Interviewer: What chemical problem does this site pose?

Designer: It mixes aromatic rings with acidic and basic side chains, largely on strands and loops, so a helical binder has to cover oily surface while accommodating the charges beside it. The target is an XRE-family helix-turn-helix transcriptional regulator from an unclassified Butyrivibrio. Every structure and binding outcome here is computed, not measured.

Interviewer: The target sequence is: MATKPRSNLFANRLKSIRISRKLKQSEFCESFSIFCGMDKILPVSTLSSWEIGAKRPNYETLIQLADYFGITVDFLIGRSSAENENVGSNGFLFLDDFLVEIEEKDLILYDNKPVFITYNDGQKNYGEWGIYNKRKDVFRCSEQSVRHAPFFKYYACTPDSFPQPKRIK

The 75-residue starting minibinder is: GVDYEKDYSSLSPEDIKELIEEFKEIMEEHKDNPDPELLMEQLMNVIRKFLPKLARKERMKFMNLAADVYYDLLQ

Backbone model:
Amino acid sequence: MATKPRSNLFANRLKSIRISRKLKQSEFCESFSIFCGMDKILPVSTLSSWEIGAKRPNYETLIQLADYFGITVDFLIGRSSAENENVGSNGFLFLDDFLVEIEEKDLILYDNKPVFITYNDGQKNYGEWGIYNKRKDVFRCSEQSVRHAPFFKYYACTPDSFPQPKRIK
Amino acid sequence: GVDYEKDYSSLSPEDIKELIEEFKEIMEEHKDNPDPELLMEQLMNVIRKFLPKLARKERMKFMNLAADVYYDLLQ
Repeated sequence: MATKPRSNLFANRLKSIRISRKLKQSEFCESFSIFCGMDKILPVSTLSSWEIGAKRPNYETLIQLADYFGITVDFLIGRSSAENENVGSNGFLFLDDFLVEIEEKDLILYDNKPVFITYNDGQKNYGEWGIYNKRKDVFRCSEQSVRHAPFFKYYACTPDSFPQPKRIK
Repeated sequence: GVDYEKDYSSLSPEDIKELIEEFKEIMEEHKDNPDPELLMEQLMNVIRKFLPKLARKERMKFMNLAADVYYDLLQ
């Protein structure tokens, strides 16, 4: 006989992730509030209500939670059914279809061009776009400039595979 | 100056203390006669240990810090 669907995968995943990081609810509220730049610390009662499924955070807070944990919103809210969170496959476009790996010796050819920068922790792949500056040997990313380092792999978008962005005046 | 508590607020205080100590040990070992291959392996071990605990906004900043340690010691 069909069981009732789990209506609160978000609540269960939120609590599980917090516990796996060995944080008390109060410690999580403080750490998360600082991460978000909040004017006041998220109340423990609010977090508790999320973890027992009594209330849900708003859209903006869900994104902040996902960013804070380093996971996708889909995984956090239970839309992804994968037992293992694979950031590489969920966090990247289809790399083989759109991006070509660049050897480090060839980076000089991508001066002032977008480069997708990847790295991993032995289990998960991560990635971010940056504009390469060959003179300084850095990548200008959304939050900061990042040094060229041996910890990374680099990919370039092939122009024939992507629509060209419209020129901005 | 890195402000670990601000820059890596996703880490517990115990993890921050451990991270600082691991970088300190690596820097002390390599200050006089650096070994690039060993340094790379040691930094990759730090990355494997702490990167999974970081929020998305903190990850690239952390990788940049590891790169700074790598190049500063190999100068």

Does S9→N, in a binder loop, disrupt association?

Designer: No, predicted association is unaffected. S9 makes a backbone hydrogen bond to target S31, while asparagine finds no steady partner, so that bond seems dispensable. The starting sequence remains the working design.

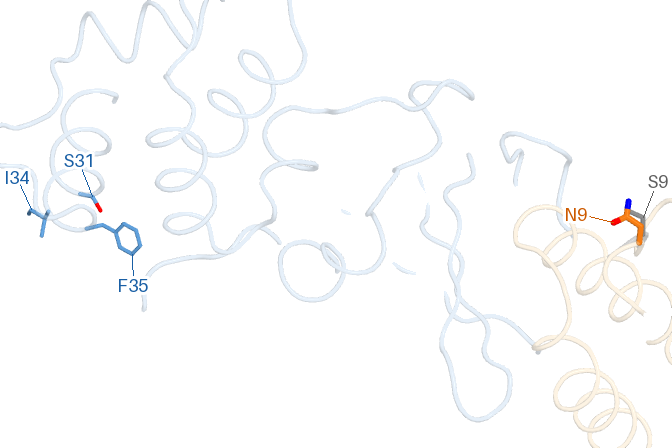
S9→N near target S31, I34 and F35, with the old side chain gray, the new one orange and target residues blue. These views use one predicted model apiece and draw its polar contacts as dashes; the discussion ignores those that don't recur across predictions.

Interviewer: After M63→E, in helix 3, does binding go down?

Designer: Yes, predicted binding falls sharply. M63 lies against target Y119, F151 and F152, and with glutamate no reliable complex emerges. Burying a charge among three aromatic rings is probably too costly. We keep methionine.

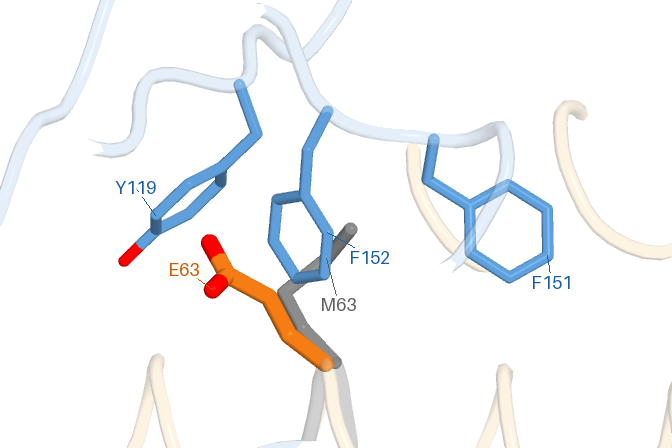
M63→E laid onto the earlier pose, with target Y119, F151 and F152.

Interviewer: Is the A66→I mutant, also in helix 3, worse than the working design?

Designer: No, it is predicted to be equivalent. Both side chains touch target F151, though the mutant loses the contact between binder R48 and target D121. There seems to be room for extra bulk but no net reward, so alanine stays.

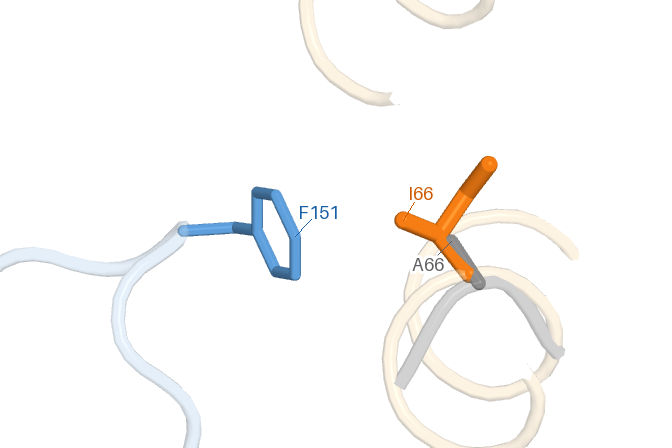
A66→I beside target F151.

Interviewer: What do R59→Q and M63→L, together in helix 3, do to affinity?

Designer: They lower predicted affinity greatly, leaving no dependable pose. R59 normally rests on target Y119 and Y126, and M63 on the aromatic cluster. Glutamine drops a charge and leucine adds a branch, but this mutant can't separate their effects. Neither is kept.

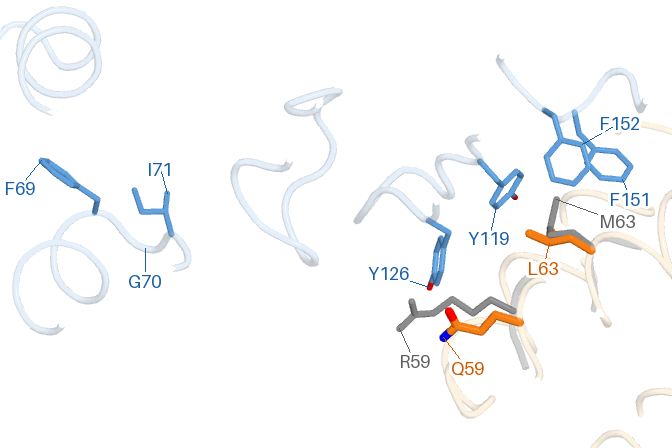
R59→Q and M63→L, with target residues including Y119, Y126, F151 and F152.

Interviewer: Your verdict on I47→L in helix 2: help, hindrance or neither?

Designer: A major hindrance in the prediction. I47 sits against target F151, and the leucine mutant can't be placed with confidence. The two are isomers, so I infer that the position of the branch matters. Isoleucine stays.

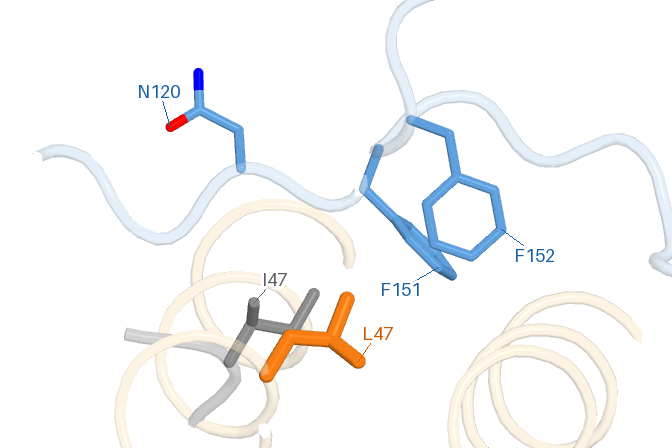
I47→L near target N120, F151 and F152.

Interviewer: Is R56→H, in helix 3, likely to gain or lose affinity?

Designer: Likely neither; predicted affinity holds. Arginine only grazes target D67 and G70, whereas histidine touches target S81 and hydrogen-bonds to it. The new bond brings no evident benefit, and we keep arginine.

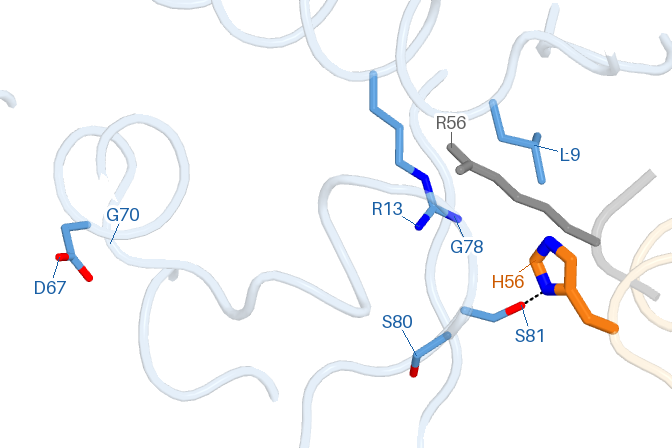
R56→H, with target residues including D67, G70 and S81.

Interviewer: Does M40→K, in helix 2, disrupt association?

Designer: No, it is predicted to promote it. Methionine touches target P150 and F151; lysine keeps only P150, while binder N64 gains a hydrogen bond to target Q144. Lysine's carbon chain may cover the proline with its charge left in water, though the gain could also come from that distant bond. K40 joins the working design.

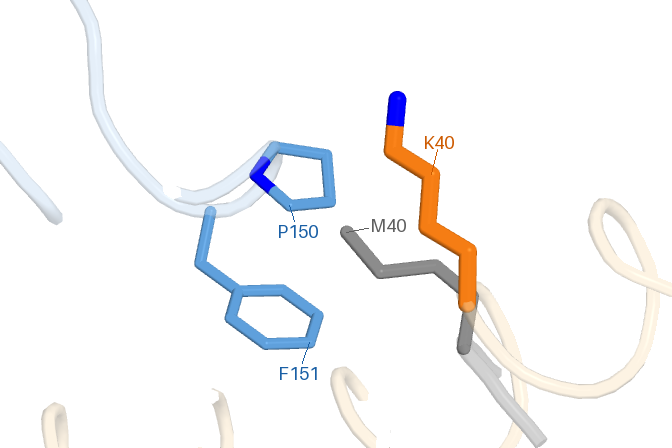
M40→K beside target P150 and F151.

Interviewer: After Y71→I, in helix 3, does binding go down?

Designer: No, predicted binding goes up. Tyrosine contacts target R147 and A149 and hydrogen-bonds to the backbone of H148. Isoleucine keeps only R147, and binder M60 loses touch with target Q144. These losses don't explain the gain; perhaps a smaller residue settles more easily against this loop. I71 is carried forward.

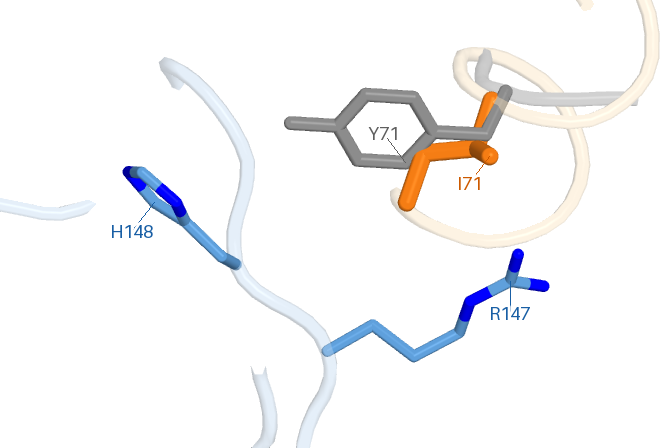
Y71→I with target R147 and H148, the old binder laid onto the new pose.

Interviewer: Is the M44→E mutant, in helix 2, worse than the working design?

Designer: No, they are equivalent in the model. Either residue leans on target F151. Presumably this position is exposed enough for glutamate to offer its carbons while its charge stays solvated. We retain M44.

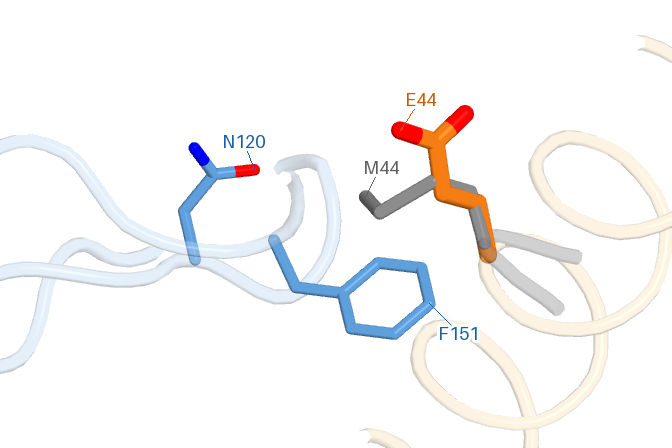
M44→E near target N120 and F151.

Interviewer: What does L51→I, in helix 2, do to affinity?

Designer: It lowers predicted affinity substantially. Leucine spans target Y119, D121 and Y126, but isoleucine misses Y126. Branching nearer the backbone may spoil the fit across that surface, so leucine stays.

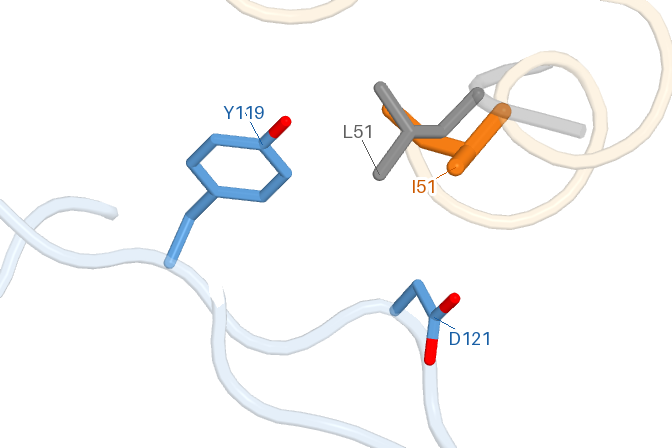
L51→I with target Y119 and D121, the old binder laid onto the new pose.

Interviewer: And R59→Q on its own: help, hindrance or neither?

Designer: A large predicted hindrance. Glutamine holds on to target Y126 but loses Y119. Arginine's length and flat, positive tip probably suit the pair of tyrosine rings. This edit could account for the earlier double mutant's decline, which leaves M63→L unresolved. R59 stays.

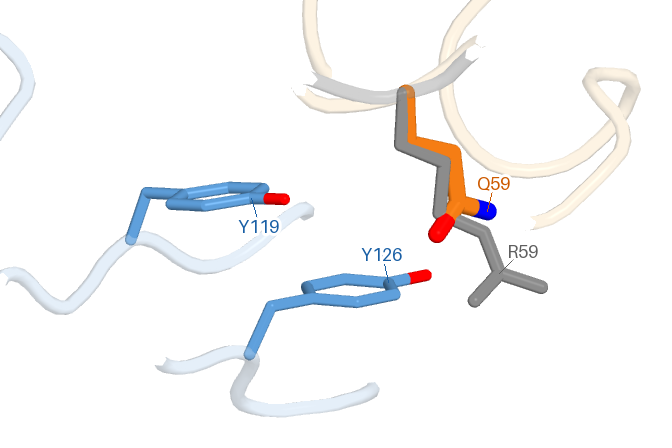
R59→Q with target Y119 and Y126, the old binder laid onto the new pose.

Interviewer: Is R48→H, in helix 2, likely to gain or lose affinity?

Designer: It is predicted to lose a great deal. Arginine lies against target D121. Histidine keeps that contact, adds target G122 and hydrogen-bonds to the backbone of N120, so the contacts don't explain the drop. Losing a positive charge near an aspartate may matter. We keep R48.

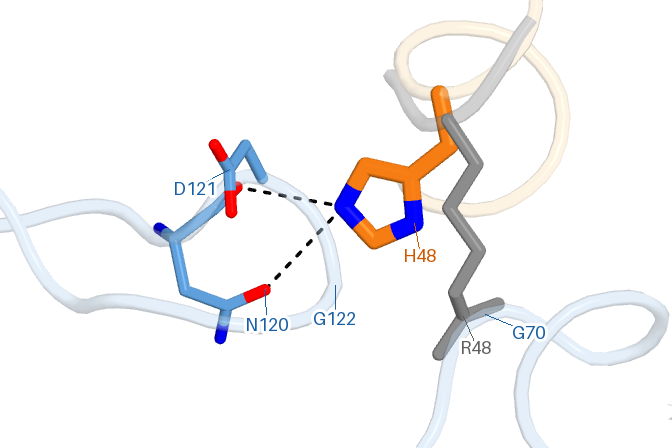
R48→H with target residues including N120, D121 and G122, the old binder laid onto the new pose.

Interviewer: Does I71→H disrupt association?

Designer: No, modelled association is unaffected. Histidine keeps isoleucine's contact with target R147 and restores the hydrogen bond to the H148 backbone. That bond alone apparently isn't enough for a gain, and the working design keeps I71.

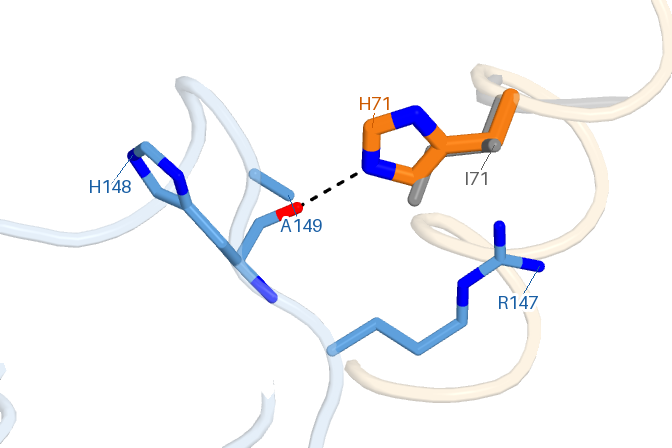
I71→H beside target R147, H148 and A149.

Interviewer: After R48→M in helix 2 plus A67→L in helix 3, does binding go down?

Designer: Yes, steeply in the prediction, with no convincing pose. Methionine removes the charge beside target D121, and leucine adds bulk where alanine just brushes target R147, A149 and F151. Either or both could be responsible, and both are discarded.

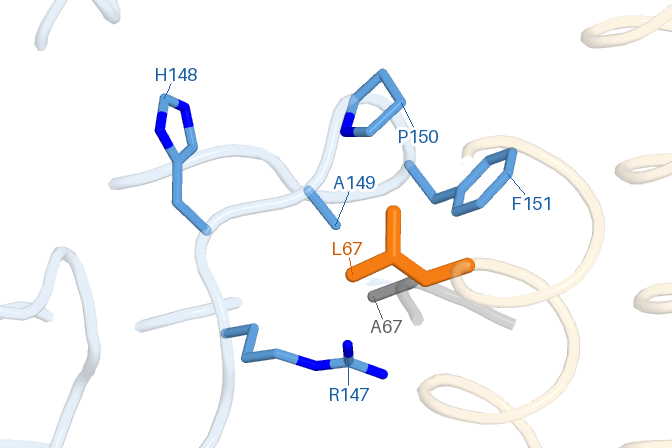
A67→L beside the target stretch from R147 to F151.

Interviewer: Is the mutant with D68→E and I71→N, both in helix 3, worse than the working design?

Designer: No, it is predicted to be better. At 68, a salt bridge to target R147 gives way to simple packing against it. N71 also touches R147 and hydrogen-bonds to the H148 backbone. Elsewhere, binder K61 meets target Q144, while binder N64 loses its bond to the backbone of target S145. The pair may fit around R147 more comfortably, but neither edit can take the credit alone. Both are carried forward.

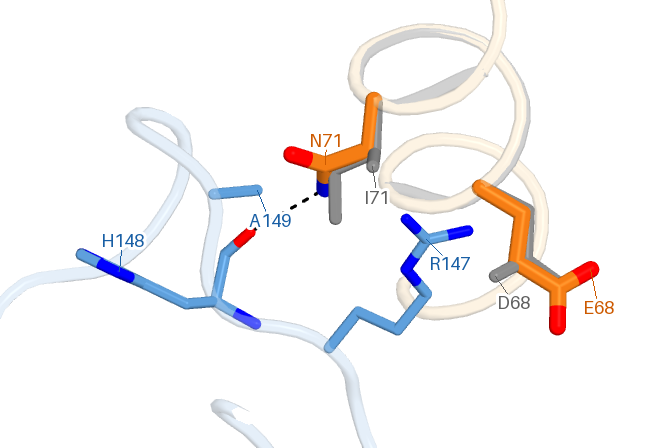
D68→E and I71→N with target R147, H148 and A149, the old binder laid onto the new pose.

Interviewer: What does L51→Y do to affinity?

Designer: It lowers predicted affinity sharply. Tyrosine retains target Y119 and Y126 but loses D121, and the binder shifts. Binder P52 comes off D121, and binder R59 and M60 come off Y119. New contacts from binder I47 to Y119 and binder A67 to target F151 don't compensate. As with isoleucine, shape seems to be the problem, so L51 stays.

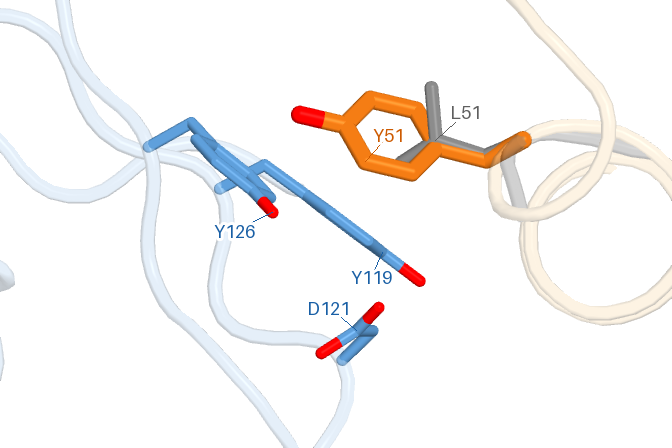
L51→Y with target Y119, D121 and Y126, the old binder laid onto the new pose.

Interviewer: Your verdict on A67→F: help, hindrance or neither?

Designer: A severe predicted hindrance. Alanine tucks against target R147, and phenylalanine yields no trustworthy complex. The helix probably runs too close to the target here for a ring, which would also fit the result with leucine in the double mutant. Alanine stays.

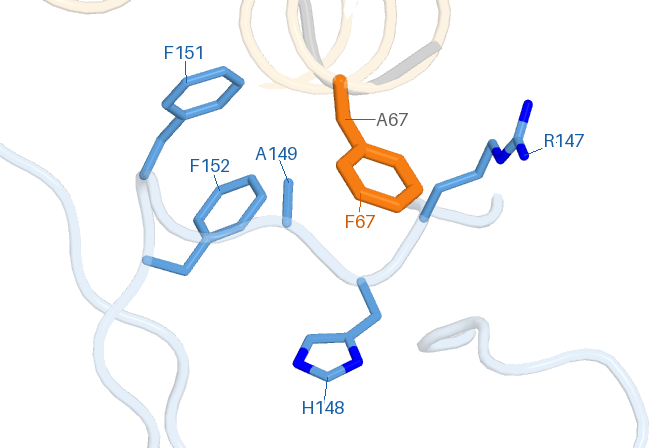
A67→F laid onto the earlier pose, with target R147, H148, A149, F151 and F152.

Interviewer: Which design comes out best overall?

Designer: The one carrying M40→K, D68→E and Y71→N. It has a confidently modelled interface and is predicted to bind far better than the start. Its sequence is: GVDYEKDYSSLSPEDIKELIEEFKEIMEEHKDNPDPELLKEQLMNVIRKFLPKLARKERMKFMNLAAEVYNDLLQ

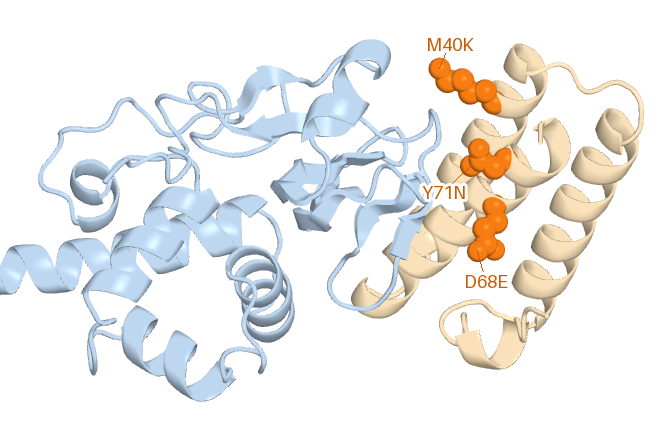
The final complex, with the target pale blue, the binder pale orange and side chains that differ from the start as orange spheres.

Interviewer: So what does this target want from a binder?

Designer: The predictions favor a closely shaped hydrophobic face on helices 2 and 3. Binder L43, I47, M63 and Y70 gather around target F151, with M60 and M63 reaching Y119 and F152. Binder L51 and R59 cover target Y119 and Y126, and R48 sits by target D121. Isoleucine is preferred at 47, leucine at 51, methionine at 63, arginine at 48 and 59, and a small residue at 67.

Around that core, they favor lysine at 40 against target P150, and E68 with N71 beside target R147. The final model also has salt bridges from binder R56 to target E27 and E128, and from binder D72 to target R147. Binder positions 9, 44, 56 and 66 each tolerate the one alternative tried.

The things to avoid are a negative charge at 63, bulk at 67, giving up either arginine at 48 or 59, and reshaping 47 or 51, even with an isomer.